# Side-chain substitutions in a minibinder against an ENTH domain

A long, largely hydrophobic protein surface poses a problem of fit: a binder must cover its aliphatic and aromatic side chains while accommodating the polar groups scattered among them. The target here, an ENTH domain-containing protein from Cyprinodontoidei, presented such a surface to a 72-residue minibinder. All structures and changes in binding came from computational prediction, and none was measured experimentally.

Target sequence: MSGQTLTDRIAAAQYTLTGSEVSRAVCKATTHEQTAPKKKHLEYLIQATQDSNVNVPQMADTLLERVGNASWVVVFKALITTHHLMVHGNERFLQFLASRNTLFNLSNFLDKTGSHGYDMSTFIRRYSRYLNEKAFAYRQMSFDFGRVKKGYADGAMRTMSVEKLLKGMPILQSQIDSLLDFEVQPKDLNNGVINACFLLLFKDLIKLYACYNDGIINLYDTKKILIFTEVLSLQHNKMWKKFPGV

Starting binder: DDDDDDDDERAIIIRKLMKFKEAKAQWKKKKQLLKKLLEMEDDGSSDDEEEIDEEFEELLEFQNESMKILMS

Co-folded model of the target and the binder:
Amino acid sequence: MSGQTLTDRIAAAQYTLTGSEVSRAVCKATTHEQTAPKKKHLEYLIQATQDSNVNVPQMADTLLERVGNASWVVVFKALITTHHLMVHGNERFLQFLASRNTLFNLSNFLDKTGSHGYDMSTFIRRYSRYLNEKAFAYRQMSFDFGRVKKGYADGAMRTMSVEKLLKGMPILQSQIDSLLDFEVQPKDLNNGVINACFLLLFKDLIKLYACYNDGIINLYDTKKILIFTEVLSLQHNKMWKKFPGV
Amino acid sequence: DDDDDDDDERAIIIRKLMKFKEAKAQWKKKKQLLKKLLEMEDDGSSDDEEEIDEEFEELLEFQNESMKILMS
């Protein structure tokens, strides 16, 4: 399979006739061509999210329409395009996605066509679960773990209150769990679509791992303080009982 | 010789996959430390503190090595 199909060209023309350049770019990023979404269409969509005049809900709705396609190629490229925009687009795009109860409903997705359809359907189901977790984490925390500043002294997870930390660490762990459930073998990394997905996931893993490590250090430091405070309180109670009435 | 560039790109992505698999293999141990920290009682028991200190030192070494592997 190479190039855009006639169906892809007709869909792009229909969006052009309706005056939606964003929807046209989404269609061109999510063709039946078995390659990564074209960089020029991704860059256009990323810049479009920065423009206050651009309809972000329409962009998201068009992506969800492409996710409803029967072809694993179109669905997978729509997920990759969405992930790319979650990471690189204006935060209002992720904020809009996170406002939905369920971003993707692909747990039963199956494209039986060809020898690749079963394998790619499994990857699509796992990938969509991860993207759902990424949107859910944003909804719960009001920030994206992938975007926050990381590092020992001034990282967000290093300076977070204990209340936020206790809420956030299980949520971050669940996001990493879902990411690491995306299993590929060296033989699977033989087409541009899965390669693009994996590279985005690998970059996310680096960010989330760093975030998790910062949170563990903060939690450990907090627990040491709490234990010390309780020891002092126990010593105070023993002294008071020895000298009652002071 | 012309095939060397394609081989290099595939070698790079396969190396990233090996790092990904290593991170996954070690993730279970990282999760155990969080579980212990969340279950640690604030009753003044020092026995848990010594065990946690030893595991935290191991986690720091592990964290540094894991990040070096991922970032390399």
């Amino acid at each position: 399979m190479s190039g855009q199909t006639l169906t892809d060209r007709i869909a792009a023309a229909q969006y052009t006739l309706t005056g939606s350049e964003v929807s046209r770019a989404v269609c061109k990023a999510t063709t039946h061509e078995q390659t990564a979404p074209k960089k020029k269409h991704l860059e256009y969509l990323i810049q479009a999210t920065q423009d206050s005049n651009v309809n972000v809900p329409q962009m998201a709705d068009t992506l969800l329409e492409r996710v409803g396609n029967a072809s694993w190629v179109v669905v997978f490229k729509a997920l990759i395009t969405t992930h790319h925009l979650m990471v690189h687009g204006n935060e209002r795009f992720l904020q809009f996605l996170a406002s939905r109860n369920t971003l993707f409903n692909l747990s039963n997705f199956l494209d039986k066509t060809g020898s690749h359809g079963y394998d790619m359907s499994t990857f699509i189901r796992r990938y969509s679960r991860y993207l759902n977790e990424k949107a859910f984490a944003y909804r719960q925390m009001s920030f994206d773990f992938g975007r926050v500043k990381k590092g020992y002294a001034d990282g967000a997870m290093r300076t977070m209150s204990v209340e936020k930390l206790l809420k956030g660490m299980p949520i971050l762990q669940s996001q990493i769990d879902s990411l690491l459930d995306f299993e590929v073998q060296p033989k699977d990394l033989n087409n541009g679509v899965i390669n693009a997905c994996f590279l985005l996931l690998f970059k996310d893993l680096i960010k989330l791992y760093a975030c998790y490590n910062d949170g563990i250090i903060n939690l450990y430091d907090t627990k040491k303080i709490l234990i010390f405070t309780e020891v002092l309180s126990l010593q105070h109670n023993k002294m008071w009982k020895k000298f009652p009435g002071v | 010789d012309d095939d060397d560039d394609d081989d290099d790109e595939r070698a790079i992505i396969i190396r990233k996959l090996m790092k990904f698999k290593e991170a996954k293999a070690q993730w279970k141990k990282k999760k155990q430390l969080l579980k212990k920290l969340l279950e640690m009682e604030d009753d003044g028991s020092s026995d848990d503190e010594e065990e946690i200190d030893e595991e935290f030192e191991e986690l720091l070494e592990f964290q540094n090595e894991s990040m070096k592997i991922l970032m390399s």

The binder laid a long first helix across the site, with a second helix alongside. Each variant was built on and compared with the working design, the best found up to that point. Below, residues numbered up to 72 belong to the binder, and those above 100 to the target.

## R10→N + W27→Y

Computed binding was essentially unchanged. In the first helix, N10 lost the arginine's hydrogen bonds to the backbone of target P186 and L189. Y27 kept the tryptophan's packing against I176, L180 and Y212 and its hydrogen bond to D177, suggesting that either polar aromatic ring suited this mixed patch.

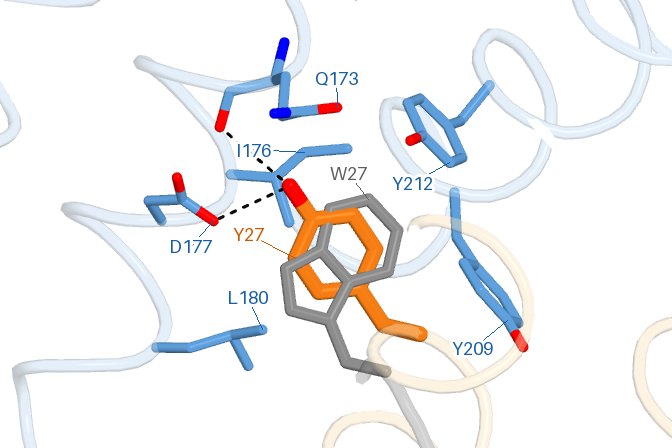
W27→Y near target Q173, D177, L180 and Y212, with the old side chain gray, the new one orange and target residues blue. Each close-up shows one of several predicted models, with close polar atoms joined by dashes; a bond that most other predictions lack is treated as absent in the text.

## L34→D + F56→L

This pair was predicted to destabilize the complex severely, leaving no reliable pose. L34 had rested against target M169, Y212 and I216, and F56, in the second helix, against I217 and Y220. Burying a carboxylate and removing an aromatic ring could each have been costly.

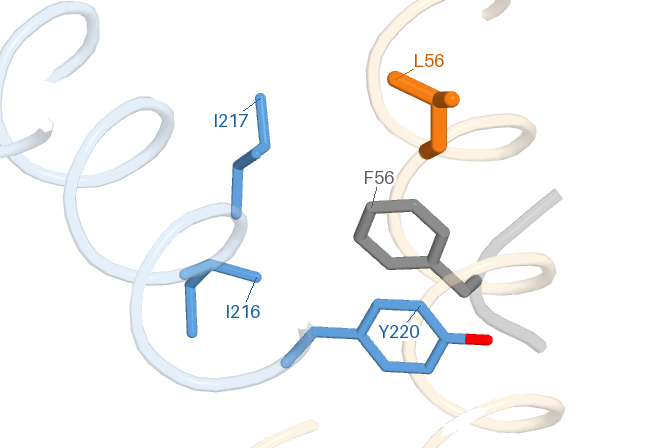
F56→L laid onto the earlier pose, with target I216, I217 and Y220.

## K21→R + L59→E

Predicted binding held steady. R21 retained the lysine's hydrogen bond to target Q185 and added one to the V184 backbone, while E59 gave up the leucine's contact with I216. These changes were either minor or offsetting.

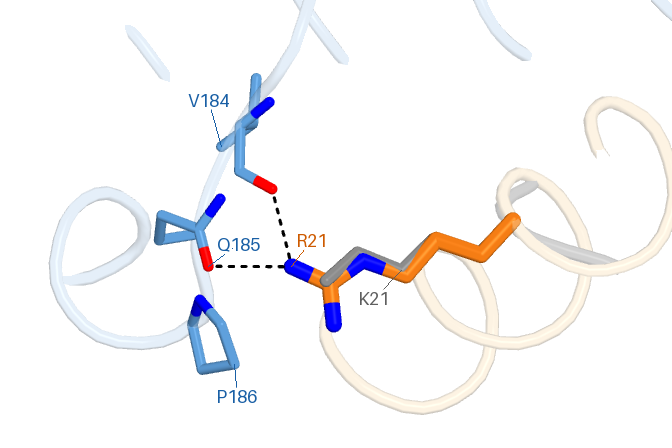
K21→R beside target V184, Q185 and P186.

## K16→A + L17→E

The substitutions made little difference to computed binding. A16 still touched target F202 but no longer reached F198 or L199. E17 lost V184 and Q185 yet stayed against P186, L189 and F198, perhaps packing through its methylene groups with the charge exposed.

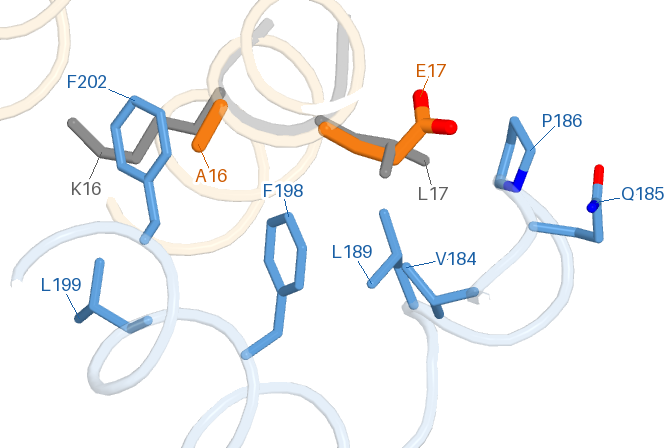
L17→E and K16→A near target P186, L189, F198 and F202.

## L34→P + Q63→A

Computed binding fell sharply, and the binder could not be placed with confidence. Proline lacks a backbone amide hydrogen and probably distorted the first helix where L34 had met target M169, Y212 and I216. The loss of the glutamine that had touched N213 may also have mattered.

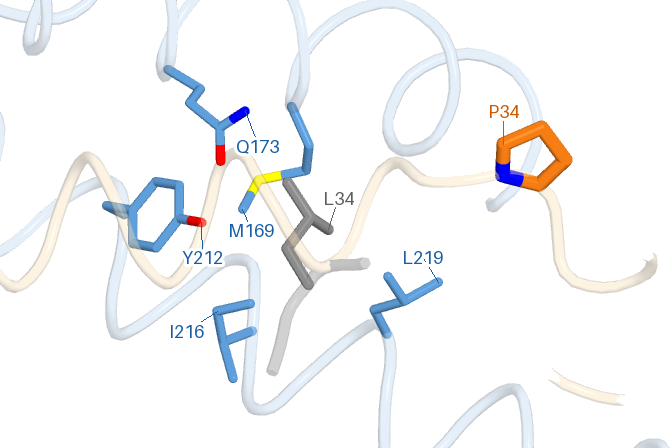
L34→P laid onto the earlier pose, with target M169, Y212 and I216.

## K30→Y + S66→D

The predicted stability of the complex was about the same. Y30 lay against target Y209 as the lysine had, with a backbone hydrogen bond to Y212 replacing the bond to N213. S66 had only grazed Y209, so D66 lost little by making no lasting contact.

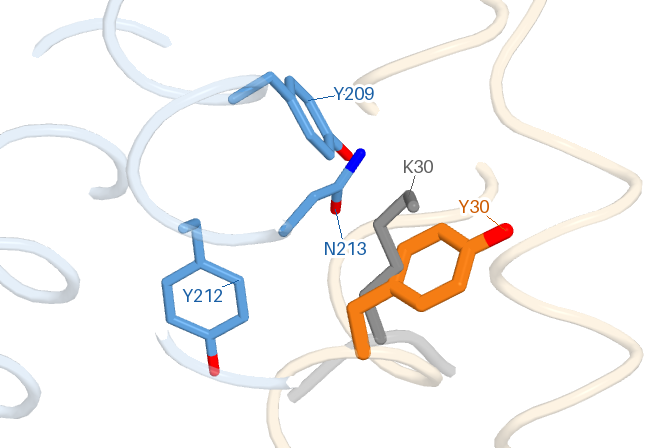
K30→Y with target Y209, Y212 and N213.

## K24→D + E49→P

A large drop in computed binding followed, with no dependable pose. K24 had packed against target L180, hydrogen-bonded to its backbone and paired with E183; a short, acidic aspartate would probably repel that glutamate. P49, meanwhile, removed the partner of target K224 and may have strained the second helix.

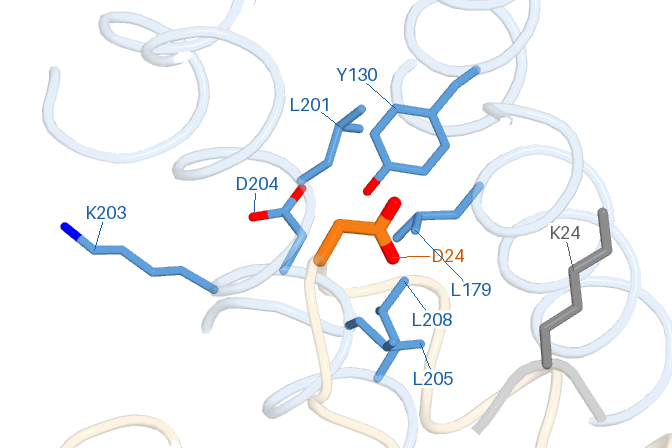
K24→D laid onto the earlier pose, with target residues including L179, K203, D204 and L205.

## K30→Q + E41→M

Computed binding went up, and this variant became the working design. Q30 lost the hydrogen bond to target N213 and only brushed Y209 and Y212. Where E41 had made no lasting contact, M41 packed against K223 and L226. Binder L34 also reached F243, and L38 reached W240, although L37 left L219 and Y220. New nonpolar packing plausibly helped, but neither substitution was tested alone.

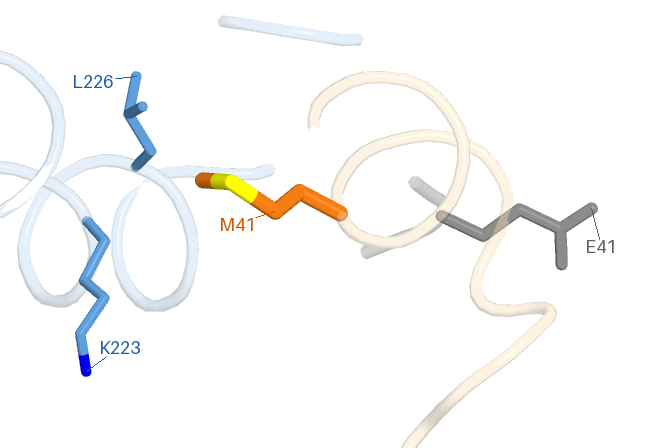
E41→M near target K223 and L226, with the old binder laid onto the new pose.

## I13→L + K21→R

No appreciable change in binding was predicted. L13 kept contact with target N195 but lost the isoleucine's packing against L189, F198 and L199, while R21 again reached the V184 backbone. The contacts left unclear why the lost packing cost so little.

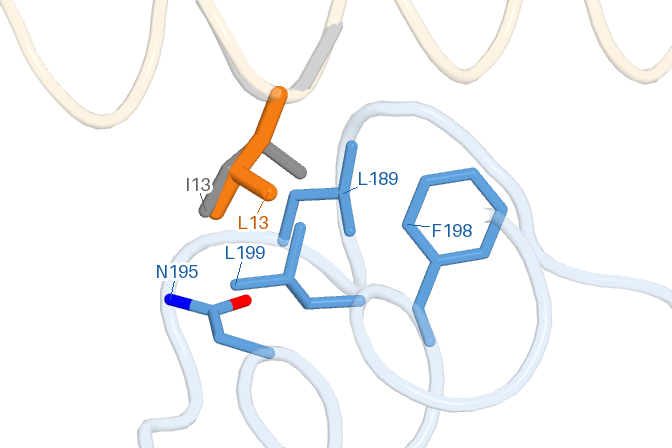
I13→L with target L189, N195, F198 and L199.

## L17→R + F56→N

Computed binding went down. R17 preserved the leucine's contacts and added a hydrogen bond to the target V184 backbone, though binder K21 lost its bond to Q185. F56 had by then been lying against L219, Y220 and K223, whereas N56 touched only Y220. The small polar amide probably covered this surface poorly, although R17 may have shared the cost.

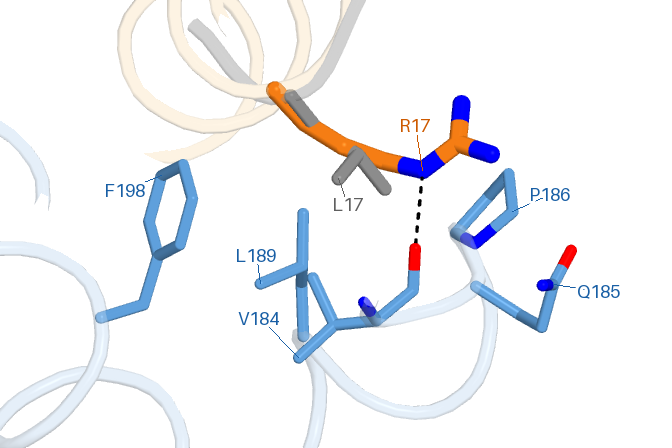
L17→R near target V184, Q185, P186 and F198.

## R10→D + F20→P

The complex was predicted to be much less stable, and the binder shifted. F20 had sat among target L179, L180, F198, F202 and L205, but P20 merely skimmed V184. D10 lost the arginine's hydrogen bonds. Since N10 had been tolerated, removing the aromatic ring and disrupting the helix was the likelier cause, though the new negative charge could have contributed.

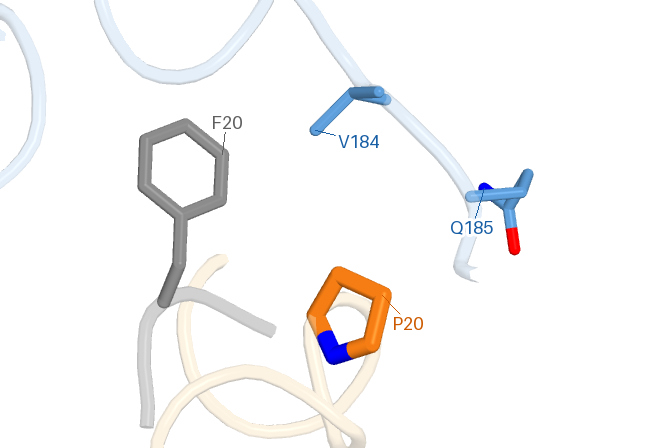
F20→P near target V184 and Q185, with the old binder laid onto the new pose.

## K35→M + Q63→R

Computed binding barely moved. K35 had scarcely reached target G245, and M35 found no regular partner. R63 exchanged the glutamine's contact with Y212 for packing against N213 and a salt bridge to D214. That gain may have been offset as binder F56 lost L219 and K223.

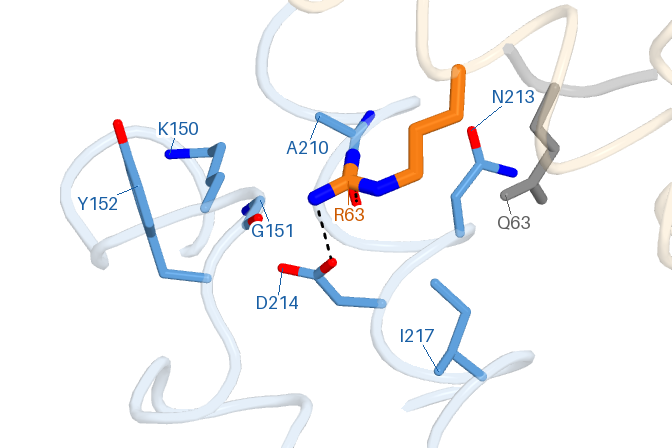
Q63→R near target A210, N213, D214 and I217, with the old binder laid onto the new pose.

## R10→F + L38→F

This variant matched the working design in predicted binding. F10 replaced the arginine's hydrogen bonds with packing against target L189. F38 kept L219 and W240, lost F243, and reached L166, H236 and M239, so the larger ring apparently fitted without a net benefit for the pair.

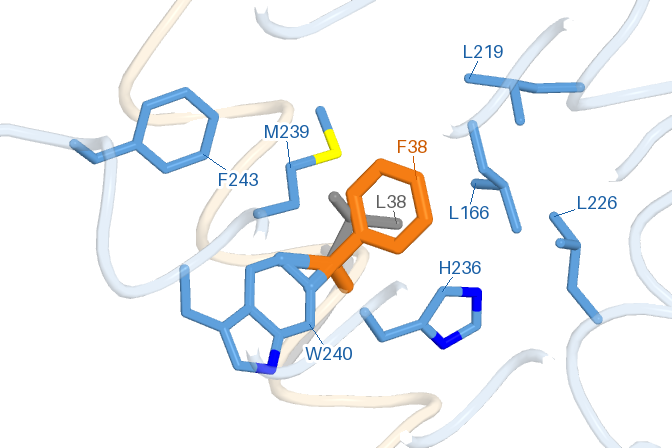
L38→F among target L166, L219, H236, M239 and W240.

## K16→R + L17→P

These substitutions were predicted to destabilize the complex. R16 lost target L199, P17 lost V184 and Q185, and binder R10 no longer made its hydrogen bonds. Because A16 and E17 had shed similar packing without penalty, distortion of the helix by proline seemed the likelier explanation.

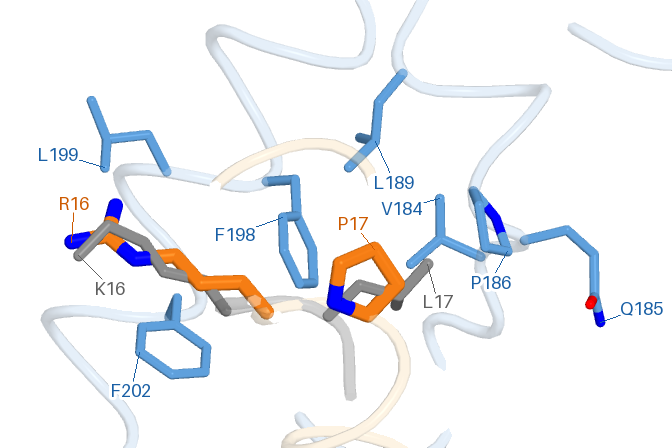
L17→P and K16→R near target P186, L189, F198 and F202.

## L17→F + E39→L

Computed binding stayed level. F17 occupied the same patch as the leucine, including target P186, L189 and F198. L39 met W240, where the glutamate had made no persistent contact, while binder K21 lost its bond to Q185. Added hydrophobic bulk thus brought no evident advantage.

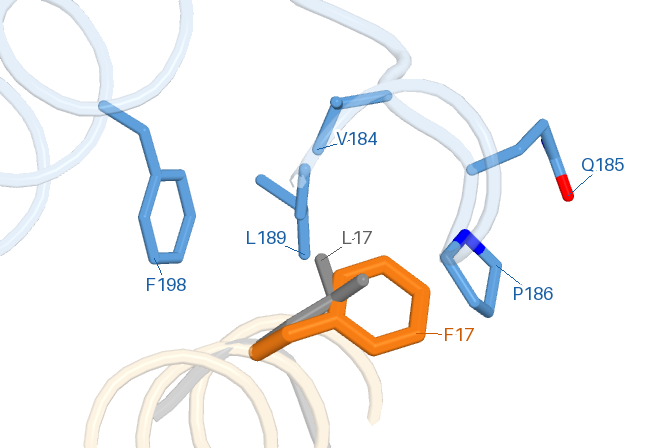
L17→F with target V184, Q185, P186, L189 and F198.

## L34→Q + F56→M

Computed binding declined. Q34 traded the leucine's packing against target I216 and F243 for hydrogen bonds to Q173 and Y212. M56 kept Y220 but moved from L219 and K223 to I225 and L226. The new hydrogen bonds may not have repaid the lost nonpolar contact, though the two substitutions could not be separated.

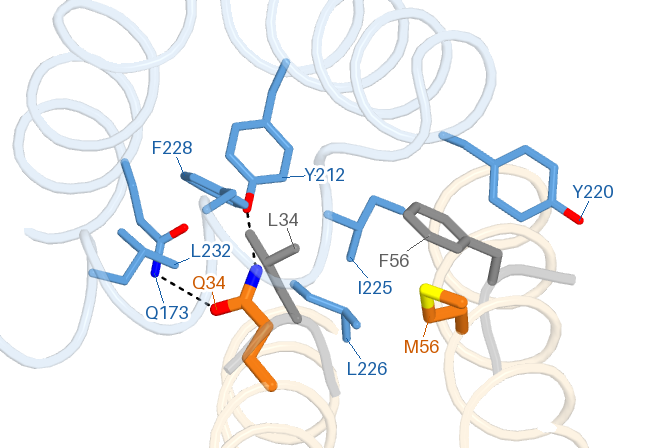
L34→Q and F56→M near target Q173, Y212, Y220, I225 and L226.

## K21→R + L60→F

The pair was predicted to stabilize the complex and was carried forward. R21 again hydrogen-bonded to target Q185 and the V184 backbone. L60 had touched only I216, whereas F60 spanned I216, I217 and Y220. Binder M41 also gained I227, and D42 reached L232 and the S233 backbone. R21 had appeared in earlier neutral variants, which pointed toward the larger ring as the source of the gain without isolating it.

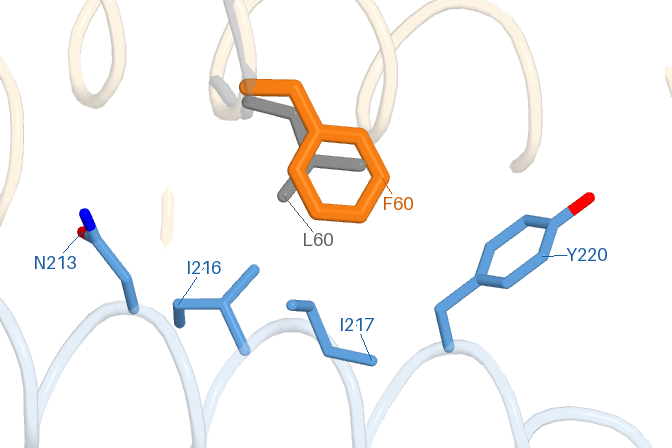
L60→F with target N213, I216, I217 and Y220.

## The resulting design

The best design carried K21→R + K30→Q + E41→M + L60→F. It had a confidently modelled interface and better computed binding than the starting binder.

Final binder: DDDDDDDDERAIIIRKLMKFREAKAQWKKQKQLLKKLLEMMDDGSSDDEEEIDEEFEELFEFQNESMKILMS

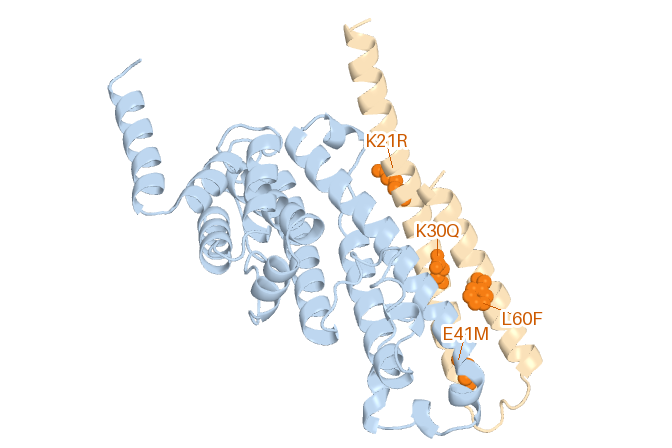
The final complex, with the target pale blue, the binder pale orange and side chains that differ from the start as orange spheres.

## What this target wants from a binder

The predictions favored continuous nonpolar cover, although pairing the substitutions left individual contributions uncertain. In the first helix, this meant a large hydrophobic residue such as F20 against target L179, L180, F198 and F202, an aromatic hydrogen-bond donor at 27 beside D177, and leucine at 34 against I216 and F243. K24 supplied a long, basic side chain near E183. The improved designs added methionine at 41 against K223 and L226, then phenylalanine at 60, which joined F56 over I216 and Y220.

Binder positions 10, 16, 17, 21 and 30 accepted varied side chains in at least some pairings, and extra hydrogen bonds or salt bridges did not reliably raise computed binding. The predictions disfavored variants that put proline in either helix, aspartate at 24 or a polar residue at 34, and those that removed the aromatic ring at 20 or 56.